Editing a minibinder against a Metallosphaera hydro-lyase

The target is the beta subunit of a Metallosphaera Fe-S hydro-lyase of the tartrate/fumarate subfamily: MSKLETPLKEDVVQSLRLGEEVYLSGKIYIMRDATLRRIFEQGVAPPVNLKDQVVFFGAPSFTKDSNGYTILSVGVTTSQRMEKYIPRLLNELGVKGIVGKGELSERMNPEFSRAKSVYLLFVGGAAALATSSIQRVNKVWWEDLRGEALFEVEVNSLGPAFVAIDAQGGNLLMENREKVLRNLNALLKEE

The starting design is a 65-residue minibinder: MRFELGRVRRSPDGKTVAVEVHVEDDAGTRRVLEVVMPSPQPGDDDEDVFLLYWPHLQTARRLPQ

In silico complex, binder last:
Amino acid sequence: MSKLETPLKEDVVQSLRLGEEVYLSGKIYIMRDATLRRIFEQGVAPPVNLKDQVVFFGAPSFTKDSNGYTILSVGVTTSQRMEKYIPRLLNELGVKGIVGKGELSERMNPEFSRAKSVYLLFVGGAAALATSSIQRVNKVWWEDLRGEALFEVEVNSLGPAFVAIDAQGGNLLMENREKVLRNLNALLKEE
Amino acid sequence: MRFELGRVRRSPDGKTVAVEVHVEDDAGTRRVLEVVMPSPQPGDDDEDVFLLYWPHLQTARRLPQ
């Protein structure tokens, strides 16, 4: 179990091992399709420096009044839908951690090692865990995108999340698939 | 050999899940197994749960084809 504070320093990220359970505290950046399209397809510079930061693939639901934003829940987006943007987030914007759900394609593994960054995987109850960790909304950019706007939030102990791709390009779920195959092969030979 | 996950069912007491595993061997023979494992947390990412916790699986049994 590791408690991590954002922004993530390179030496901290490089020390993380596959399957390690982590909890994040500090600022994180919630985004999905529309924000990513604005940056990478429409060529609009990010309104904040994302170097060494953590990006959470998702979209909150919220209320807004004269006192600001109140997060009701955070929808966690399946990370595979964002794969075409991941290399650019890591290499062009210097993002050091990506939080999401679901397995990423194995071609992403070298992107994380090249960028010395990690993929942090949520399993089960991700929306409830993410929502309960949010202390406040610090800033919202591109409010015209509504729930797909860029949200900077402060979190306390966001987790558990698991290191699914480490900074050496190792992949937890791929390693576990190999174990499943070995176990299945052994089981079938007992016949 | 390759596999893919099929249907996942949670036990009535909520303590275990049963995962269908569809296996095809190198000769192309297909089999369906049921793997029963502890239910670590409620969630919608059953394949990730299975793959994350595979080393702790308790039982497997074959299902009729």

The site follows the target's helical stretch from Leu172 to Leu188 and on to Glu191. It also includes strand residues Lys101, Leu121 and Phe162, and loops around Gly102 and Gly124. Below, residues numbered above 100 are the target's, and the rest are the binder's.

All structures and binding effects here are computed, not measured in a laboratory. Each round edits the parent sequence, the best design so far.

1. What does Phe3Leu do in the binder's first strand, where the ring lies against target Arg177, Val180, Leu181 and Leu184? It is predicted to impair binding. The model cannot place this variant reliably, perhaps because leucine covers too little of this largely nonpolar patch.

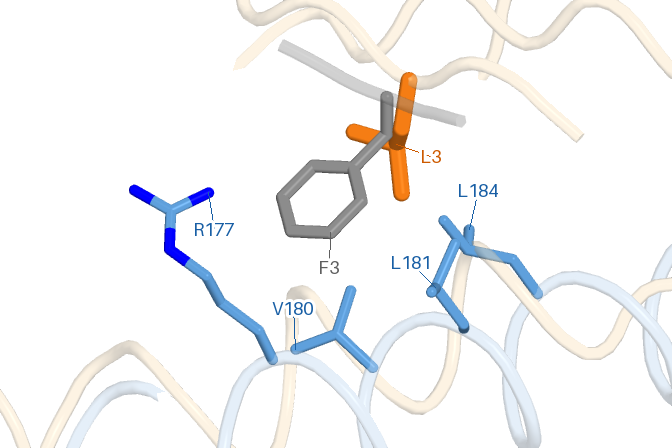
Phe3Leu overlaid on the parent complex, with the old side chain gray, the new one orange, and target Arg177, Val180, Leu181 and Leu184 blue. Here and below, any dashes link polar atoms that lie close in one sampled model; the text counts only contacts that most of the models share.

2. How do Met1Phe and Arg2Met fare, when Met1 rests on target Leu181, Leu184 and Asn185, and Arg2 grazes Leu181? The calculation disfavors the pair. No dependable bound arrangement emerges, so contacts cannot explain the result.

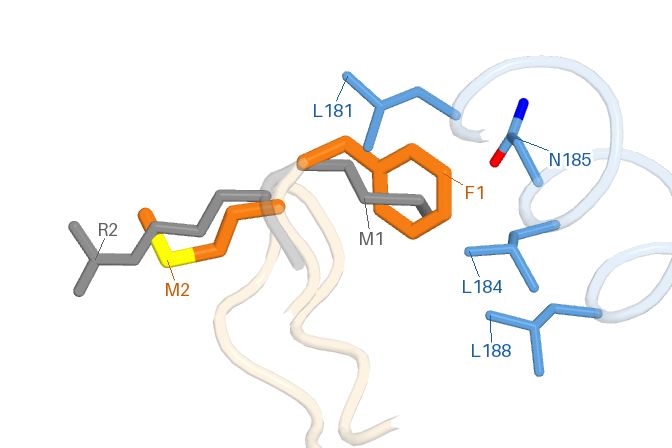
Met1Phe and Arg2Met with target Leu181, Leu184, Asn185 and Leu188.

3. What follows from the strand edits Asp25Ser and Leu33Tyr, where Asp25 has no stable contact and Leu33 brushes target Leu184 and Leu187? They are expected to enhance affinity greatly, and both enter the parent sequence. Tyr33 lies against Leu187 and hydrogen-bonds to Glu191, while Ser25 grazes Leu188. Tyrosine plausibly suits this meeting of nonpolar and charged surface, but neither edit is tested alone.

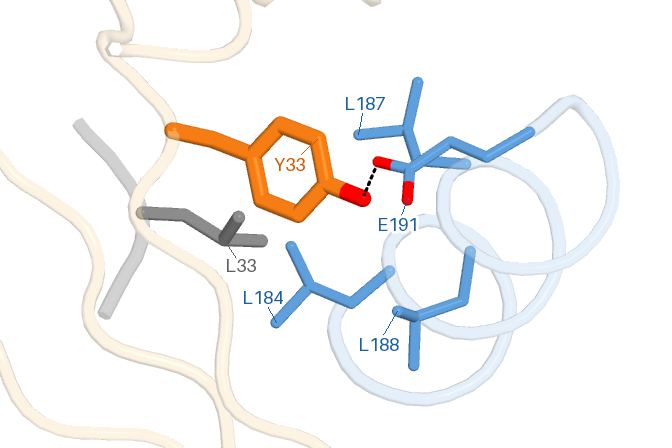
Leu33Tyr with target Leu184, Leu187, Leu188 and Glu191.

4. What about Leu51Arg in the binder's helix, where leucine contacts target Leu173 and Arg177 and its backbone hydrogen-bonds to Asn176? The variant is a far poorer predicted binder. Arg51 keeps those contacts and forms a salt bridge with Glu103, but brings positive charge near Arg177, which loses its bridge to binder Glu47. That cost probably outweighs the gain.

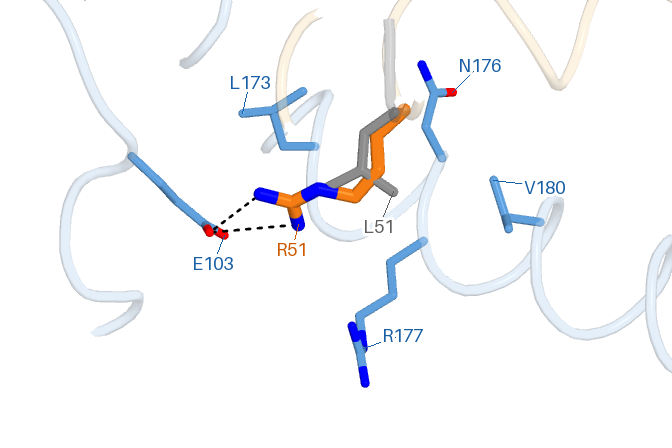
Leu51Arg with target Glu103, Leu173, Asn176 and Arg177.

5. Does Gln58Gly matter, at a loop position with no lasting target contact? It is predicted to improve binding and joins the parent sequence. Gly58 only skims Asn183, but binder Gln41 now meets Gly125, and Asp48 hydrogen-bonds to the Gly102 backbone. Glycine's flexibility may let the binder settle more closely.

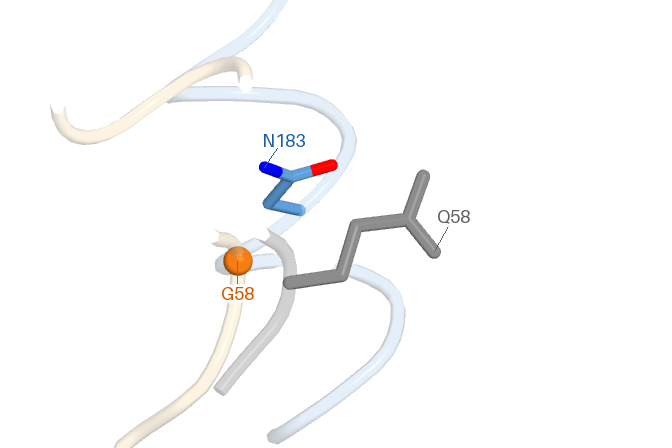
Gln58Gly with target Asn183.

6. How does Leu52Phe affect a helix position that sits against target Val123 and Phe162? By the model, the variant is less likely to bind. The ring keeps both partners and adds Leu172, yet binder Gly43 loses its backbone hydrogen bond to Lys101. The extra bulk may displace the neighboring loop.

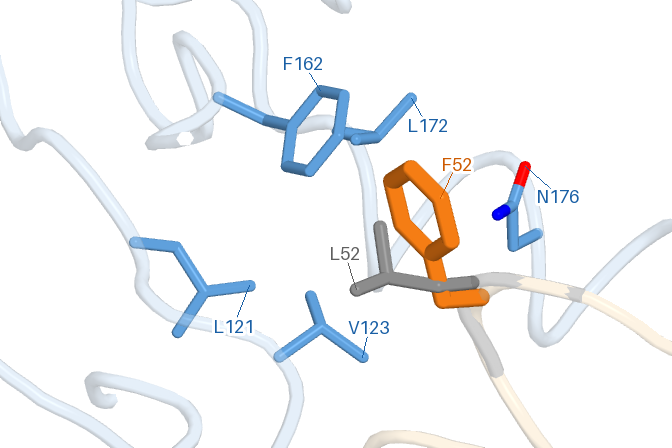
Leu52Phe with target Val123, Phe162 and Leu172.

7. What happens when Phe3Met replaces the ring spanning target Arg177, Val180, Leu181 and Leu184? The edit is expected to reduce affinity sharply. Methionine retains the nonpolar partners but misses Arg177, suggesting that the ring's breadth and rigidity matter as well as its hydrophobicity.

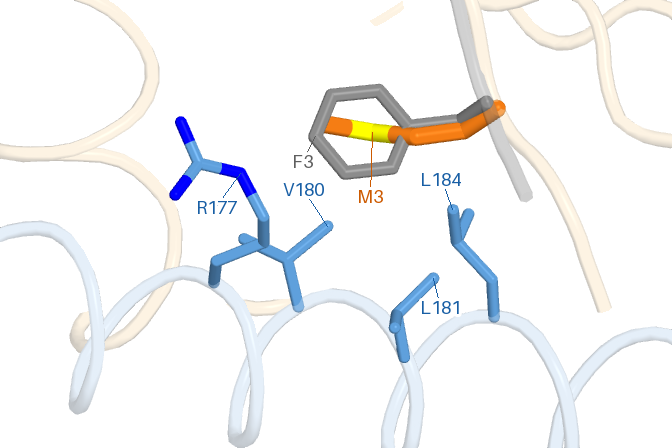
Phe3Met with target Arg177, Val180, Leu181 and Leu184.

8. What comes of the loop edits Gln41Lys and Arg62Gln, where Gln41 touches target Gly124 and Gly125, and Arg62 forms a salt bridge with Glu191? The calculation strongly disfavors them. Lys41 trades Gly125 for Leu129, binder Gly43 and Asp44 lose hydrogen bonds, and neutral Gln62 gives up the bridge. Either edit could be responsible.

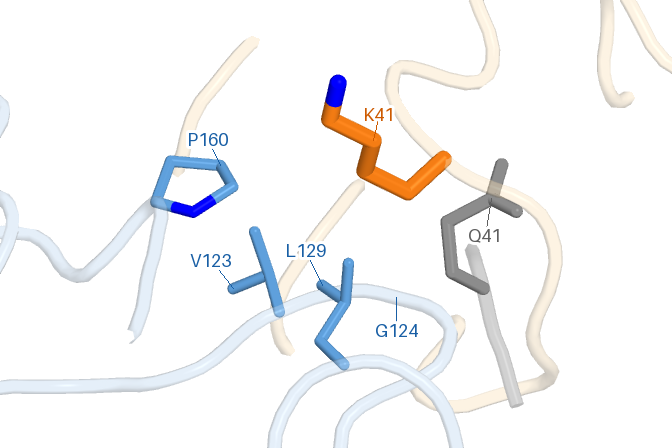
Gln41Lys, with the parent overlaid on the new complex, and target Val123, Gly124, Leu129 and Pro160.

9. What does Thr59Glu do at a loop position without a steady target partner? Predicted binding is about the same, and the parent sequence stays. Glu59 also finds no partner, so its charge probably faces solvent.

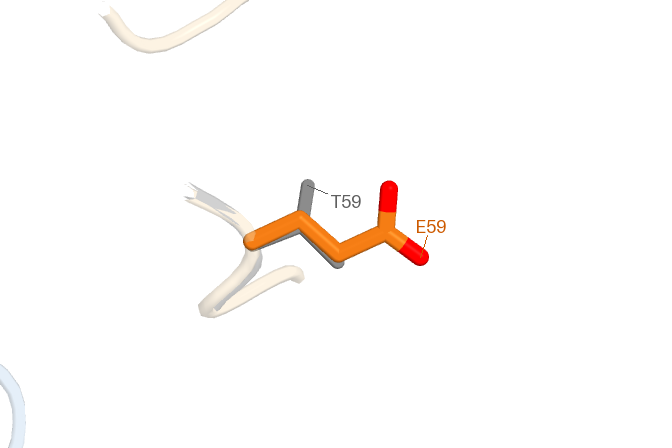
Thr59Glu, with no target residue near enough to draw.

10. How do Pro42Phe and Arg62Lys fare, where Pro42 skims target Gly125 and Arg62 pairs with Glu191? Together they make a poorer predicted binder. Lys62 preserves the salt bridge, while Phe42 finds no stable contact and its neighbors Gly43 and Asp44 lose hydrogen bonds. Proline may help shape this loop, though the edits are not separated.

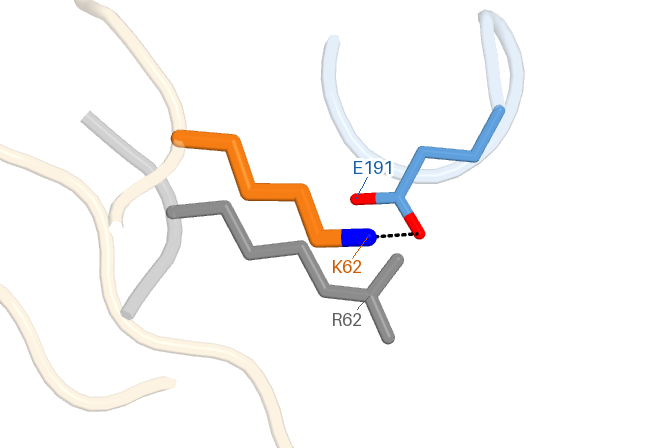
Arg62Lys with target Glu191.

11. What about Asp44Ser with Phe50Met, when Asp44 touches target Val123 and hydrogen-bonds to the Gly124 backbone, and Phe50 rests on Val180? The pair is predicted to impair binding severely. Both new side chains scarcely reach those partners, so the loop and helix may be loosening together.

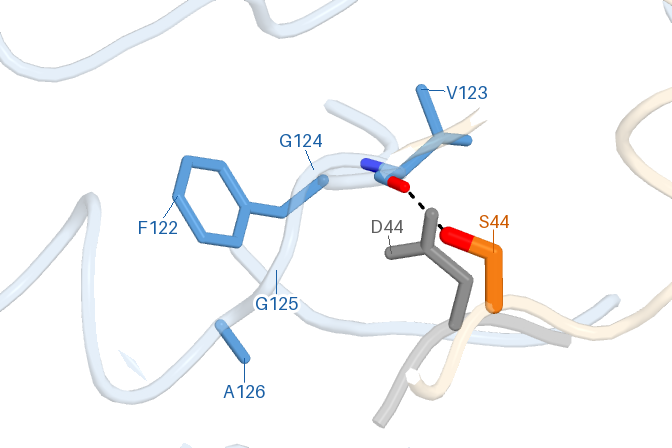
Asp44Ser with target Val123, Gly124 and Gly125.

12. What is the effect of Phe3Lys, at the strand position facing target Arg177, Val180, Leu181 and Leu184? The model finds this variant much less likely to bind and gives it no reliable placement. A positive charge probably sits badly among nonpolar residues and beside Arg177.

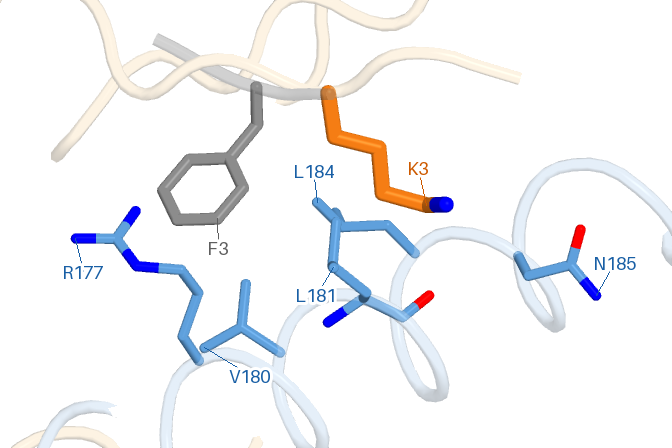
Phe3Lys overlaid on the parent complex, with target Arg177, Val180, Leu181 and Leu184.

13. How does Leu52Tyr fare where leucine meets target Val123 and Phe162? It is expected to reduce affinity greatly. Tyrosine keeps both and reaches Leu172, but binder Asp44 leaves Val123, and Asp48 shifts its hydrogen bond from the backbone of Gly102 to that of Glu103. The ring may crowd this nonpolar spot, with a further cost for burying its hydroxyl.

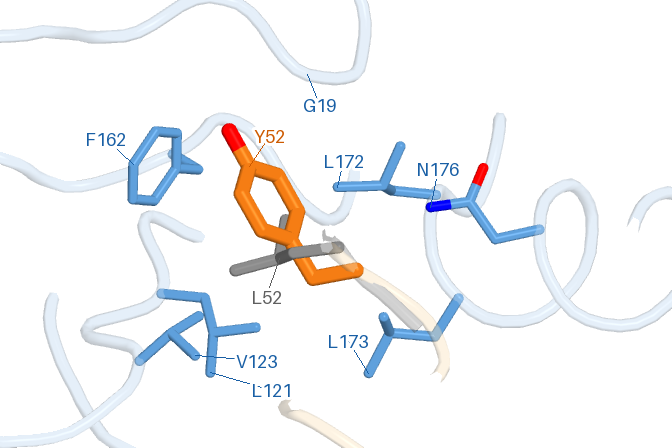
Leu52Tyr with target Val123, Phe162 and Leu172.

14. What do Met1Gln and Glu47Asp do, when Met1 lies along target Leu181, Leu184, Asn185 and Leu188, and Glu47 bridges to Arg177? They yield a far poorer predicted binder. Gln1 keeps Leu181 and hydrogen-bonds to Asn185 but loses the other leucines, while the shorter Asp47 loses the salt bridge. Both losses may contribute.

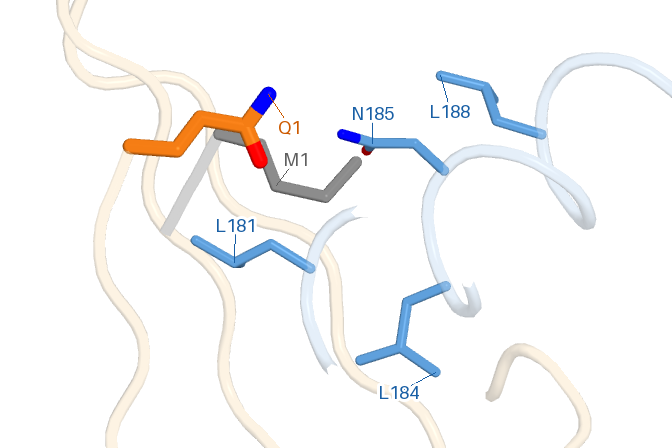
Met1Gln with target Leu181, Leu184, Asn185 and Leu188.

15. What follows from Asp45Trp, where the loop aspartate lightly contacts target Lys101 and Gly102? The calculation disfavors it. Tryptophan finds no steady partner, and binder Gln41, Gly43 and Asp44 each lose contacts, suggesting that the large ring disturbs the loop.

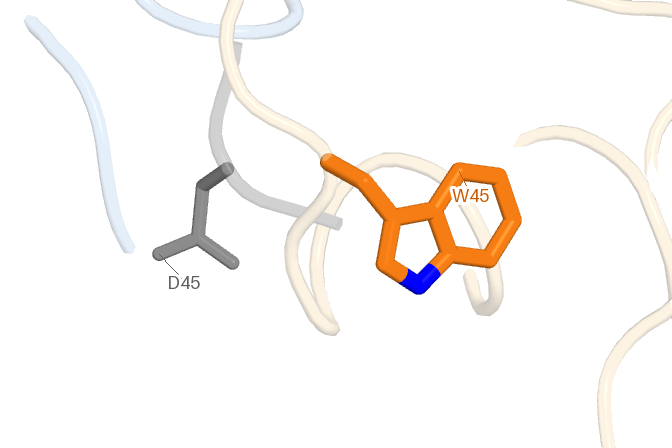
Asp45Trp, with the parent overlaid on the new complex and no target residue near enough to draw.

16. How do Val21Met and Pro55Ser fare, where strand residue Val21 touches target Leu184 and helix residue Pro55 sits against Asn176, Lys179 and Val180? They are predicted to impair binding greatly. The model settles on no trustworthy complex, and this round cannot tell their effects apart.

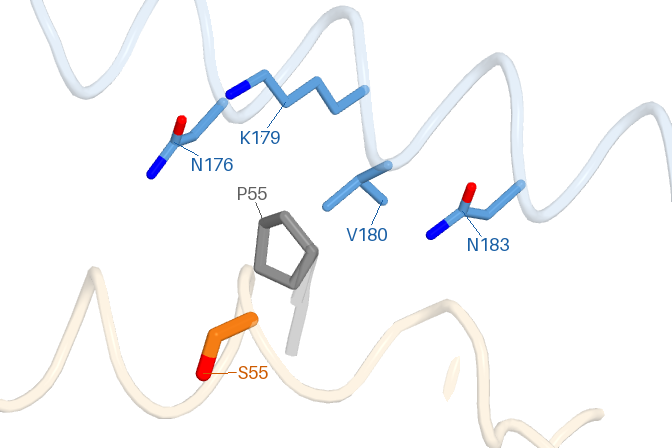
Pro55Ser in the double variant, overlaid on the parent complex, with target Asn176, Lys179, Val180 and Asn183.

17. What does Leu51Ile do where leucine meets target Leu173, Asn176 and Arg177? By the model, binding becomes much less likely. Isoleucine keeps these partners, but binder Gly43 and Asp48 lose their hydrogen bonds to Lys101 and Gly102. Branching close to the backbone may alter how the helix sits.

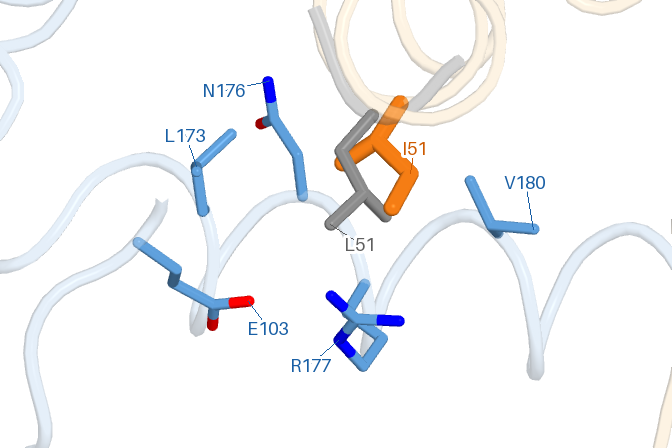
Leu51Ile with target Leu173, Asn176 and Arg177.

18. What does Pro55Ser do alone, replacing the ring against target Asn176, Lys179 and Val180? It is expected to reduce affinity sharply, again with no reliable placement. This edit could therefore account for round 16 by itself. Proline's compact, rigid ring probably provides a fit that polar serine cannot.

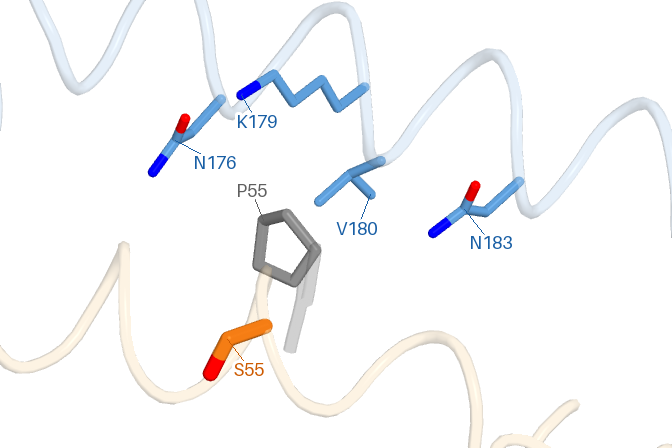
Pro55Ser overlaid on the parent complex, with target Asn176, Lys179, Val180 and Asn183.

The best design, a far better predicted binder than the start, carries Asp25Ser, Leu33Tyr and Gln58Gly: MRFELGRVRRSPDGKTVAVEVHVESDAGTRRVYEVVMPSPQPGDDDEDVFLLYWPHLGTARRLPQ

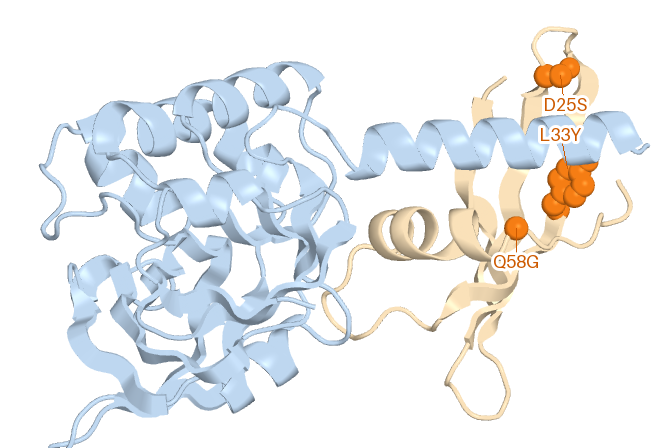
The final complex, with the target pale blue, the binder pale orange and the changed side chains as orange spheres.

The predictions favor closely fitted nonpolar side chains against the target's helix and the adjoining patch: aromatic Phe3, leucines at 51 and 52, and Pro55. They also favor flexible glycine at 58. Paired edits give less certain support to hydrophobic Met1 and Phe50, to Tyr33 alongside Ser25, and to Glu47 and Arg62 as charged partners for target Arg177 and Glu191.

The calculations argue against removing the ring at 3, placing positive charge at 3 or 51, branching near the backbone at 51, or using aromatic rings at 52, tryptophan at 45 or serine at 55. Many poorer predicted binders also lose hydrogen bonds from binder Gly43, Asp44 or Asp48, so a new local contact should be weighed against what the rest of the interface gives up.